The starting design was a nanobody directed against a TF-B3 domain-containing protein from Corchorus, possibly a single domain of it.

Target sequence: MKLFEKVLTQTDIEKRLAVPTASLPQLGFGNGHANHYVDLVVKDSTERVWSFRCSTRLTGNHPKPYLSSGWLEFVQTKGLAINDVLHLYKEEDEASGAQFRIKVQRNISLFGQPIWADL

Starting nanobody: QVQLVESGGGLVQAGGSLRLSCAASGSIFGIVVRGWYRQAPGKQRELVAAILIGGKTKYADSVKGRFTISRDNAKNTVYLQMNSLKPGDTAVYYCNLLKIVGRKEDHYWGQGTQVTVSS

Structure prediction before any mutation:
Amino acid sequence: MKLFEKVLTQTDIEKRLAVPTASLPQLGFGNGHANHYVDLVVKDSTERVWSFRCSTRLTGNHPKPYLSSGWLEFVQTKGLAINDVLHLYKEEDEASGAQFRIKVQRNISLFGQPIWADL
Amino acid sequence: QVQLVESGGGLVQAGGSLRLSCAASGSIFGIVVRGWYRQAPGKQRELVAAILIGGKTKYADSVKGRFTISRDNAKNTVYLQMNSLKPGDTAVYYCNLLKIVGRKEDHYWGQGTQVTVSS
Repeated sequence: MKLFEKVLTQTDIEKRLAVPTASLPQLGFGNGHANHYVDLVVKDSTERVWSFRCSTRLTGNHPKPYLSSGWLEFVQTKGLAINDVLHLYKEEDEASGAQFRIKVQRNISLFGQPIWADL
Repeated sequence: QVQLVESGGGLVQAGGSLRLSCAASGSIFGIVVRGWYRQAPGKQRELVAAILIGGKTKYADSVKGRFTISRDNAKNTVYLQMNSLKPGDTAVYYCNLLKIVGRKEDHYWGQGTQVTVSS
């Protein structure tokens, strides 16, 4: 099941991934207090496991969740860029050991045709 | 640096089958697309089949239903199963890898293997 899809921005690539607030319940946050963080275990398209920390800002009037710990390492390792499209899914296989699956896609031209390629 | 070795080409009668192999050696870091192109005399090189990291495949319309691309990640090898071959499939077939890191895109090509389909 897809939790969200997002086109990566400059801030996402350089600092942290802003996460849609609607996704918070499925990520394991509580029901109304300012939460500090949840750690996520995530598999990518190559079956590599990543650990991310999803945090909310404590000083804002509304929660502004974001991925911080682990995110920039993922960006650098995958070579992500602005306009790549990130997809986050809930893991359906209980034996996988991961809670979520992540896919990042880039639009490329393959012999004159545009395609979305997993990174 | 990646080196590609193609095999499996040859002469076959129309209606016959061939299986091409492309083994990659060296670092495959950043390889997002593996594919087969072909070039007949006097024509431009064209995409025949591609397989992406997530397993998604793409085929030229002229080969859909007859050709199947597959991979063995443990051997860093990609295959092209060619069934119901026609004289119009006669070409040099080239293995190709597309590497993407950041904004840099590089193609790596094999030397080519001749496929000749007699009527």

Both chains are numbered sequentially, without an antibody numbering scheme. Every structure, gain, loss and neutral effect described here was estimated by computation, not measured.

The nanobody sat mainly against the target's C-terminal strands. In CDR1, Val32 met target Leu119 and Val33 met target Leu110, while framework Leu47 covered target Leu110 and Phe111. In CDR2, Leu52 lay against target Ile115 and Ala117, and Ile53 against target Ser45, Asp118 and Leu119. In CDR3, Ile100 rested on target Arg106, and the Gly102 backbone hydrogen-bonded to that arginine and to the backbone of target Gly79. Substituted residues always belong to the binder, and their contact partners to the target.

## Round 1: positions 29 and 98

In p.Phe29Leu + p.Leu98Ile, the original residues only grazed target Thr77 and Ile108, respectively. Compared with the running best, still the starting design, the variant showed a predicted loss of affinity. Leu29 found no steady partner and Ile98 brushed Leu110. Binder Leu47, Leu52 and Ile53 each lost a hydrophobic contact, suggesting a looser fit overall.

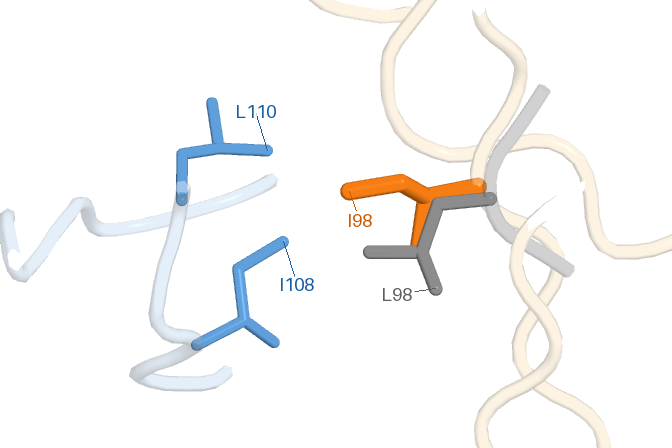
Close-up of p.Leu98Ile with target Ile108 and Leu110, showing the old side chain in gray, the new in orange and target residues in blue. Each close-up shows one of several predicted models, with close polar atoms joined by dashes; the text goes by what most predictions agree on, which may be fewer bonds.

## Round 2: positions 53, 58, 100 and 105

Before p.Ile53Val + p.Lys58Met + p.Ile100Leu + p.Glu105Ile, Ile53 met target Ser45, Asp118 and Leu119, Lys58 skimmed Ile115, Ile100 met Arg106, and Glu105 was free. Binding was expected to decrease. Met58 settled against Ile115, but the shorter Val53 kept only Asp118, Leu100 made only glancing contacts, and binder Leu47 left Leu110. These losses probably outweighed the added packing.

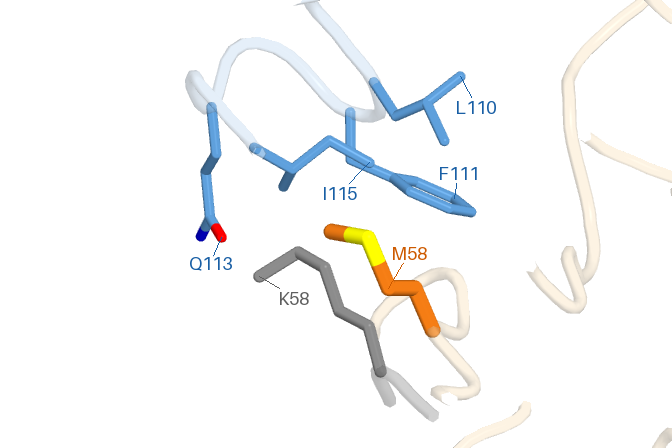
p.Lys58Met with target Leu110, Phe111 and Ile115.

## Round 3: positions 33, 54, 56 and 105

The set p.Val33Tyr + p.Gly54Tyr + p.Lys56Trp + p.Glu105Val replaced a valine against target Leu110, a glycine near Asp118 and two unengaged residues. It shifted predicted binding very unfavorably. No reliable complex emerged; three new aromatic rings may have crowded the interface.

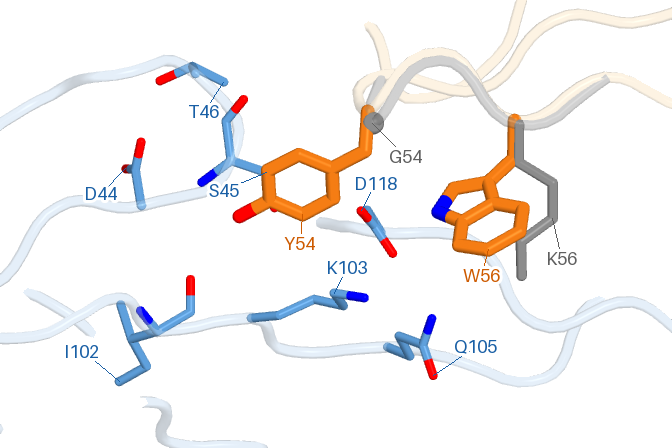
p.Gly54Tyr and p.Lys56Trp, overlaid on the earlier pose, with target Ser45, Lys103 and Asp118.

## Round 4: positions 52 and 98

With p.Leu52Ile + p.Leu98Val, the residues replaced had covered target Ile115 and Ala117 and grazed Ile108, respectively. Predicted binding persisted essentially unchanged. The pose moved: Ile52 made only light contacts, while Val98 engaged Ile108. New packing by binder Val32, Val33 and Tyr37 apparently offset losses at Leu47 and Ile53. The starting design was retained.

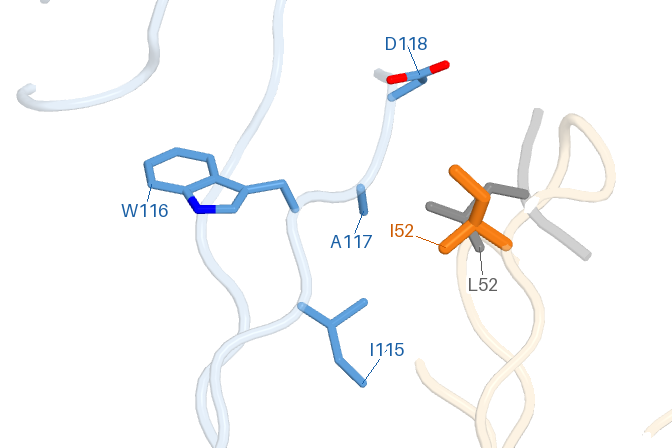
p.Leu52Ile with target Ile115, Trp116, Ala117 and Asp118.

## Round 5: positions 29, 52, 56 and 102

Before p.Phe29Tyr + p.Leu52Ile + p.Lys56Leu + p.Gly102Thr, Phe29 brushed target Thr77, Leu52 covered Ile115 and Ala117, Lys56 was free, and Gly102 bonded to Gly79 and Arg106. Modelled binding got much worse. The binder could not be placed with confidence. Since Ile52 had just been tolerated, the other substitutions or their combination were likelier causes.

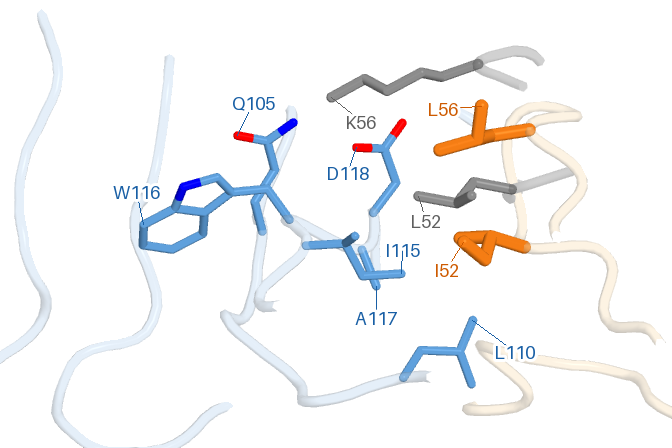
p.Leu52Ile and p.Lys56Leu with target Gln105, Ile115 and Ala117.

## Round 6: positions 33, 54, 100 and 105

The set p.Val33Leu + p.Gly54Tyr + p.Ile100Trp + p.Glu105Tyr altered residues beside target Leu110, Asp118 and Arg106, and the uninvolved Glu105. The variant showed a large predicted loss of affinity. Its placement was uncertain, and added bulk was again a plausible cause. It shared Tyr54 with round 3, though neither round isolated that substitution.

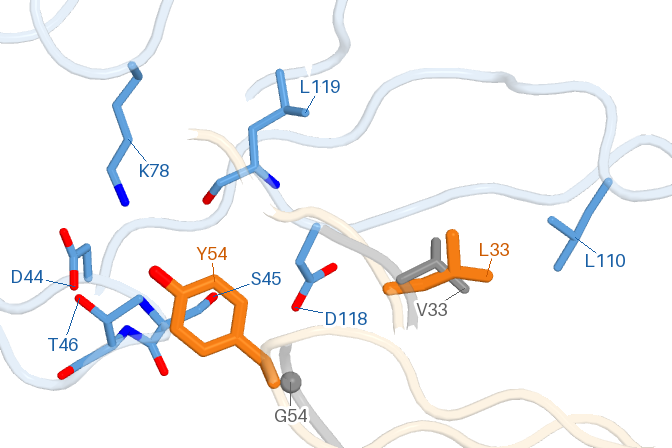
p.Gly54Tyr and p.Val33Leu, overlaid on the earlier pose, with target Ser45, Leu110 and Asp118.

## Round 7: positions 32 and 103

Before p.Val32Leu + p.Arg103Trp, Val32 lay against target Leu119 and binder Arg103 lightly touched Ile82 and Arg106. Binding was expected to fall sharply. No dependable pose was obtained, leaving no contacts to show which substitution was responsible.

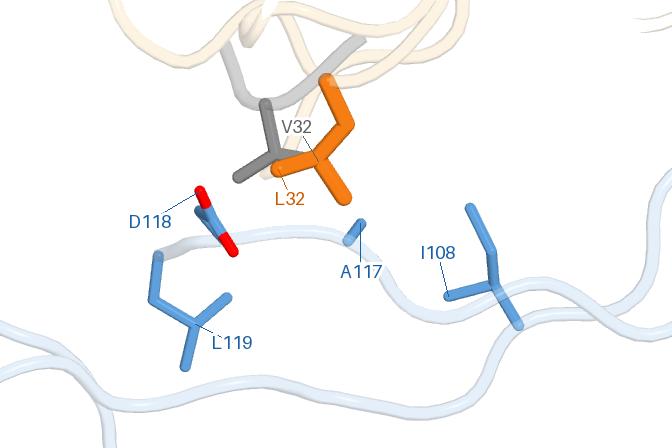
p.Val32Leu with target Ile108, Ala117 and Leu119.

## Round 8: positions 33, 53, 98 and 102

In p.Val33Tyr + p.Ile53Tyr + p.Leu98Met + p.Gly102Gln, Val33 had met target Leu110, Ile53 had met Ser45, Asp118 and Leu119, Leu98 had grazed Ile108, and Gly102 had bonded to Gly79 and Arg106. The set left predicted binding about where it was and was not kept. Tyr33 and Met98 both reached Ile108, and Tyr53 lay against Ser45 and Thr46. Gln102 lost the hydrogen bonds, but binder Arg103 formed others with Leu80 and Arg106, probably compensating.

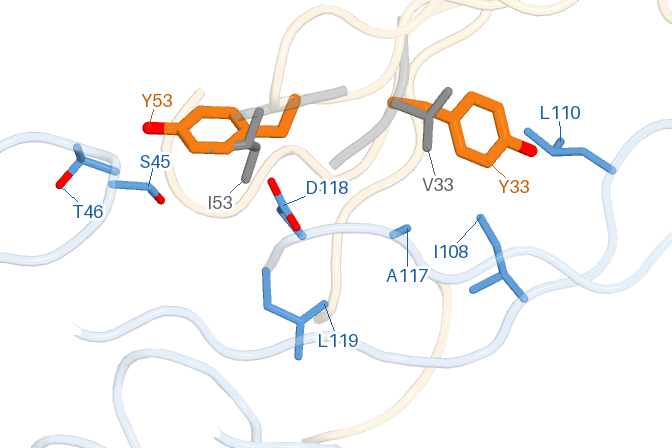
p.Ile53Tyr and p.Val33Tyr with target Ser45, Thr46, Ile108 and Leu110.

## Round 9: positions 52 and 102

The pair p.Leu52Tyr + p.Gly102Asp changed the leucine over target Ile115 and Ala117 and the glycine bonded to Gly79 and Arg106. Predicted binding deteriorated greatly. No convincing complex formed, perhaps because a tyrosine ring did not fit the space leucine had filled, although Asp102 may have contributed.

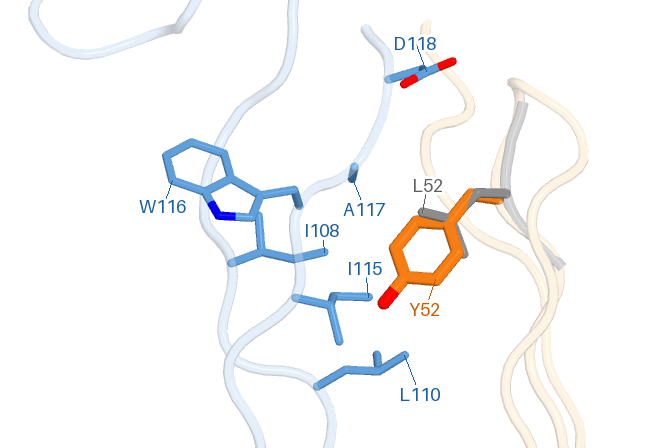
p.Leu52Tyr, overlaid on the earlier pose, with target Ile115, Trp116 and Ala117.

## Round 10: positions 29 and 32

Before p.Phe29Leu + p.Val32Ile, Phe29 skimmed target Thr77 and Val32 met Leu119. Modelled binding stayed about level. Leu29 was disengaged, Ile32 added Ile108 and binder Ile53 added Thr46, but binder Leu52 lost Ile115. The exchange appeared even, and the starting design remained the running best.

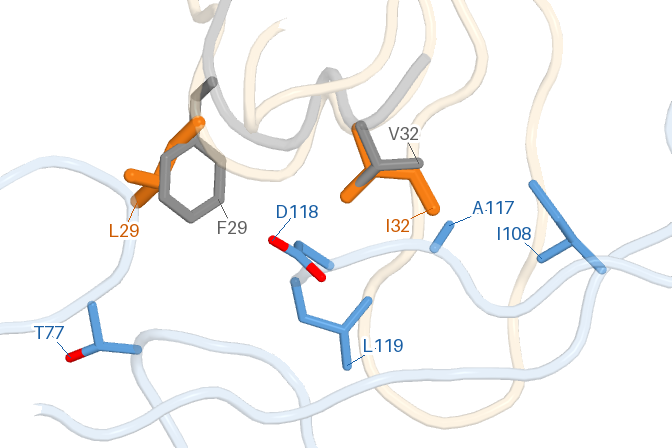
p.Val32Ile and p.Phe29Leu with target Thr77, Ile108 and Leu119.

## Round 11: positions 53 and 58

In p.Ile53Arg + p.Lys58Ala, Ile53 had contacted target Ser45, Asp118 and Leu119, and Lys58 had grazed Ile115. The variant showed a predicted gain in affinity and became the running best. Arg53 lay along Leu119 and hydrogen-bonded to its backbone, while Ala58 met Phe111. A long hydrogen-bond donor plausibly suited the target's chain end, and a nonpolar residue its hydrophobic patch; either could have helped.

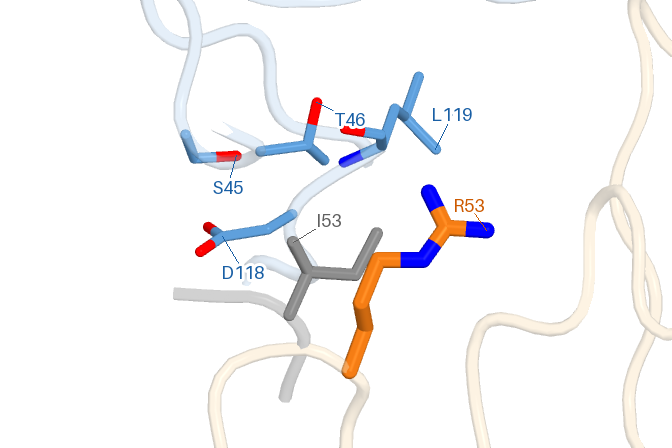
p.Ile53Arg with target Ser45, Asp118 and Leu119.

## Round 12: positions 33 and 98

Before p.Val33Ser + p.Leu98Ile, both residues lightly touched target Ile108, and Val33 also Leu110. Binding was expected to decrease relative to the new running best. The polar Ser33 disengaged, Ile98 met Leu110 and the pose shifted. Despite fresh packing elsewhere, binder Leu52 lost Ala117, Ala58 lost Phe111 and Gly102 lost its bond to Gly79, which probably explained the decline.

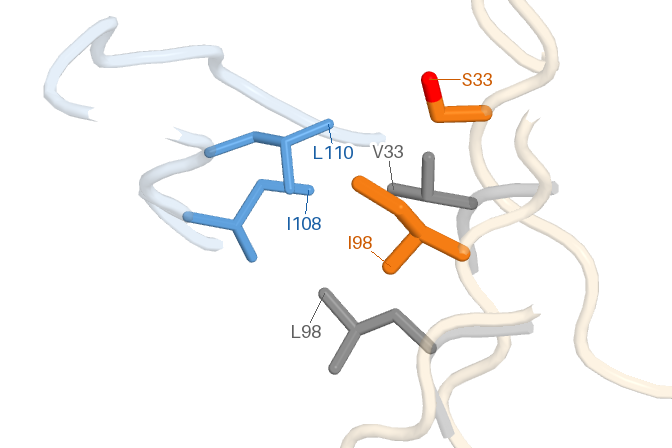
p.Leu98Ile and p.Val33Ser with target Ile108 and Leu110.

## Round 13: positions 52, 53, 54 and 100

Before p.Leu52Ile + p.Arg53Lys + p.Gly54Lys + p.Ile100Val, Leu52 covered target Ile115 and Ala117, Arg53 bonded to Leu119, Gly54 brushed Asp118 and Ile100 met Arg106. The set shifted predicted binding strongly for the worse. Val100 kept its partner, but Ile52 lost Ala117 and Lys53 lost Leu119. Both lysines met Asp118, yet Lys54 also approached target Lys103, so repulsion may have compounded the losses.

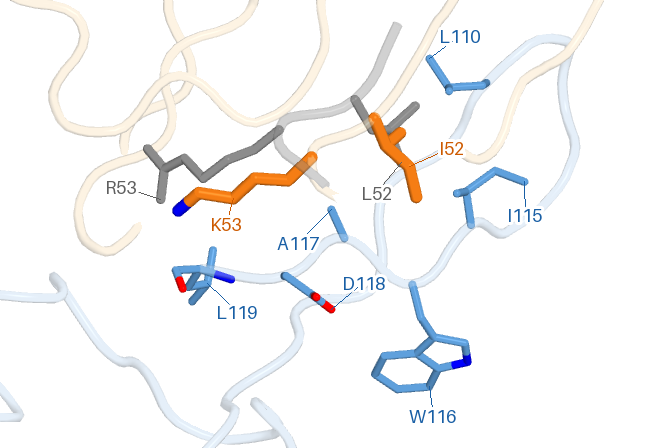
p.Arg53Lys and p.Leu52Ile with target Ile115, Ala117, Asp118 and Leu119.

## Round 14: positions 53 and 59

The pair p.Arg53Lys + p.Tyr59Leu replaced the arginine bonded to target Leu119 and a tyrosine grazing Phe111. Predicted binding remained much the same. Lys53 preserved the packing and hydrogen bond, despite nearing the like-charged target Lys78, and Leu59 still grazed Phe111. Lysine could apparently stand in for arginine here, but the round 11 design was retained.

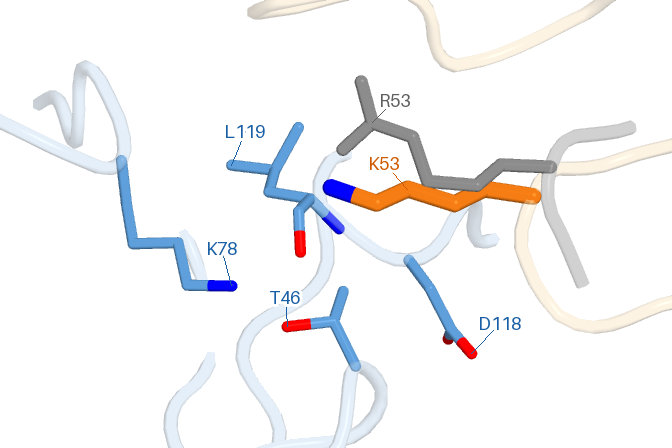
p.Arg53Lys with target Lys78, Asp118 and Leu119.

## Round 15: positions 54 and 101

Before p.Gly54Ser + p.Val101Tyr, these residues made only faint contact with target Asp118 and Gly79, respectively. Modelled binding got better, and both substitutions were carried forward. Ser54 remained marginal, whereas Tyr101 spread across Gln76, Lys78 and Gly79 and hydrogen-bonded to the Gln76 backbone. A broad ring with a polar tip suited this helix end and was the likelier contributor.

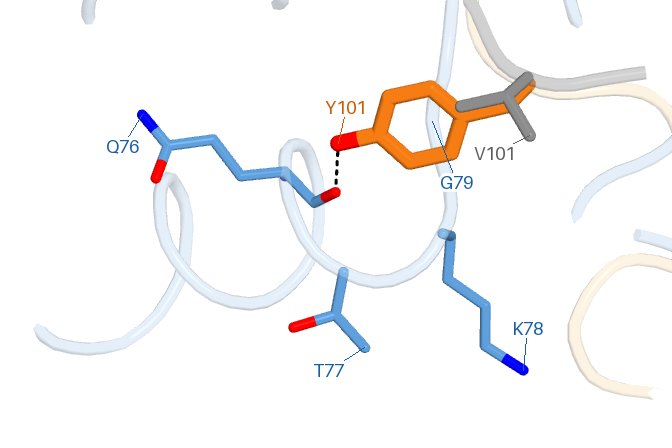
p.Val101Tyr with target Gln76, Thr77, Lys78 and Gly79.

## Round 16: positions 52 and 53

In p.Leu52His + p.Arg53Lys, Leu52 had covered target Ile115 and Ala117, and Arg53 had bonded to Leu119 near Lys78. The variant showed a steep predicted loss of affinity. No trustworthy pose was found. Because Lys53 had been tolerated in round 14, suspicion fell on the polar histidine ring facing nonpolar side chains.

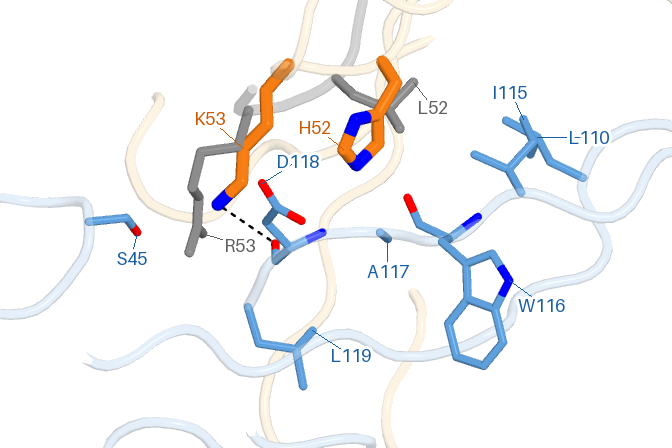
p.Leu52His and p.Arg53Lys with target Ile115, Ala117 and Leu119.

## Round 17: positions 29, 54, 58 and 99

Before p.Phe29Gly + p.Ser54Asp + p.Ala58Met + p.Lys99His, Phe29 rested on target Thr77, Ser54 skimmed Asp118, Ala58 met Phe111 and Lys99 was free. Binding was expected to increase, and the variant became the running best. Met58 spanned Leu110, Phe111 and Ile115, and binder Val33 engaged Leu110. This packing probably outweighed the like charges of Asp54 and target Asp118, Arg53's lost hydrogen bond, and lost contacts at positions 29 and 56. In round 2, with different accompanying substitutions, Met58 had engaged only Ile115.

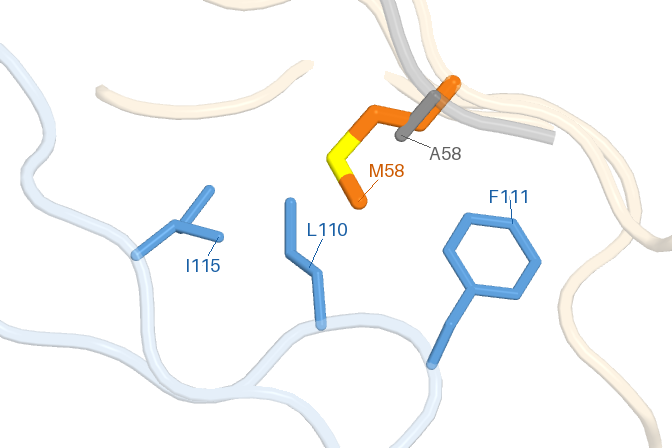
p.Ala58Met with target Leu110, Phe111 and Ile115.

## Round 18: positions 33, 100, 101 and 102

Before p.Val33Ile + p.Ile100Asn + p.Tyr101Asn + p.Gly102Ala, Val33 met target Leu110, while the three CDR3 residues held Gln76, Lys78, Gly79 and Arg106. The set shifted predicted binding far downward. Ile33 added Ile108 and Asn100 bonded to the Lys78 backbone, but Asn101 and Ala102 retained only faint contacts. Losing the tyrosine's packing and the original CDR3 hydrogen bonds together was the likely cause.

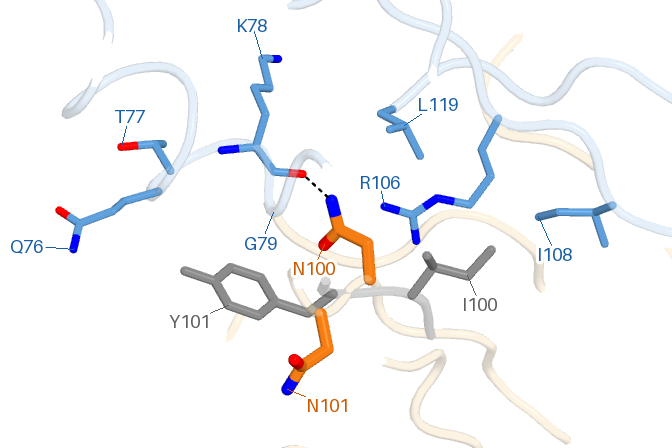
p.Ile100Asn and p.Tyr101Asn with target Gln76, Lys78, Gly79 and Arg106.

## Round 19: positions 101 and 102

In p.Tyr101Val + p.Gly102Asp, Tyr101 had engaged target Gln76, Lys78 and Gly79, and Gly102 had bonded to Gly79 and Arg106. Predicted binding deteriorated. Asp102 kept both backbone bonds and binder Arg53 regained its bond to Leu119, but Val101 merely brushed Gly79, pointing to the missing tyrosine as the main cost.

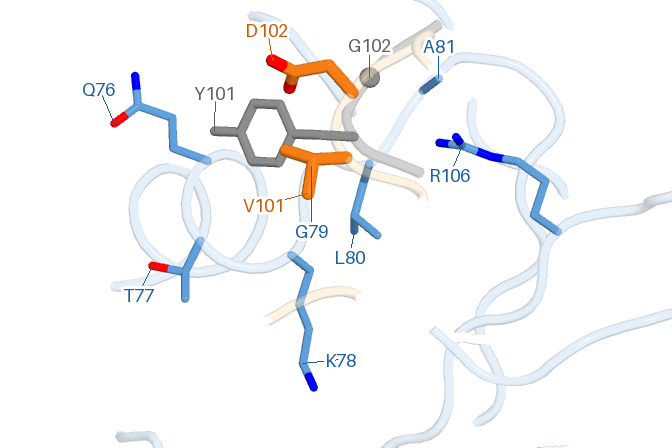
p.Gly102Asp and p.Tyr101Val with target Gln76, Gly79 and Arg106.

## The resulting design

The round 17 design was the best overall, with a confidently modelled interface and predicted binding far better than at the start. It carried p.Phe29Gly + p.Ile53Arg + p.Gly54Asp + p.Lys58Met + p.Lys99His + p.Val101Tyr.

Final nanobody: QVQLVESGGGLVQAGGSLRLSCAASGSIGGIVVRGWYRQAPGKQRELVAAILRDGKTMYADSVKGRFTISRDNAKNTVYLQMNSLKPGDTAVYYCNLLHIYGRKEDHYWGQGTQVTVSS

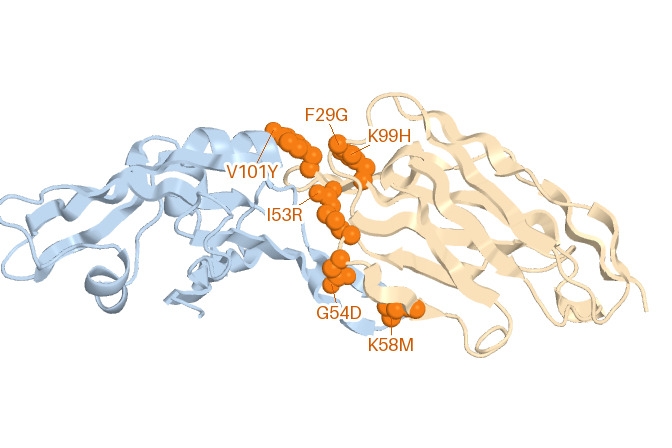
The whole final complex, with the target in pale blue, the binder in pale orange and side chains differing from the start as orange spheres.

The predictions favored nonpolar coverage of target Leu110, Phe111, Ile115 and Ala117, supplied by binder Val33, Leu47, Leu52 and a long, flexible Met58. They also favored a long basic residue at binder position 53, beside target Asp118 and Leu119. In CDR3, they favored Ile100 against target Arg106, Tyr101 across the helix end at target Gln76 to Gly79, and a backbone at position 102 bonded to target Gly79 and Arg106, an arrangement that glycine supported and aspartate once preserved.

Although substitutions were never tested singly, the predictions argued against rings at binder position 52, tyrosine or lysine at 54, serine at 33, isoleucine at 98, replacing Ile100, and shrinking Tyr101.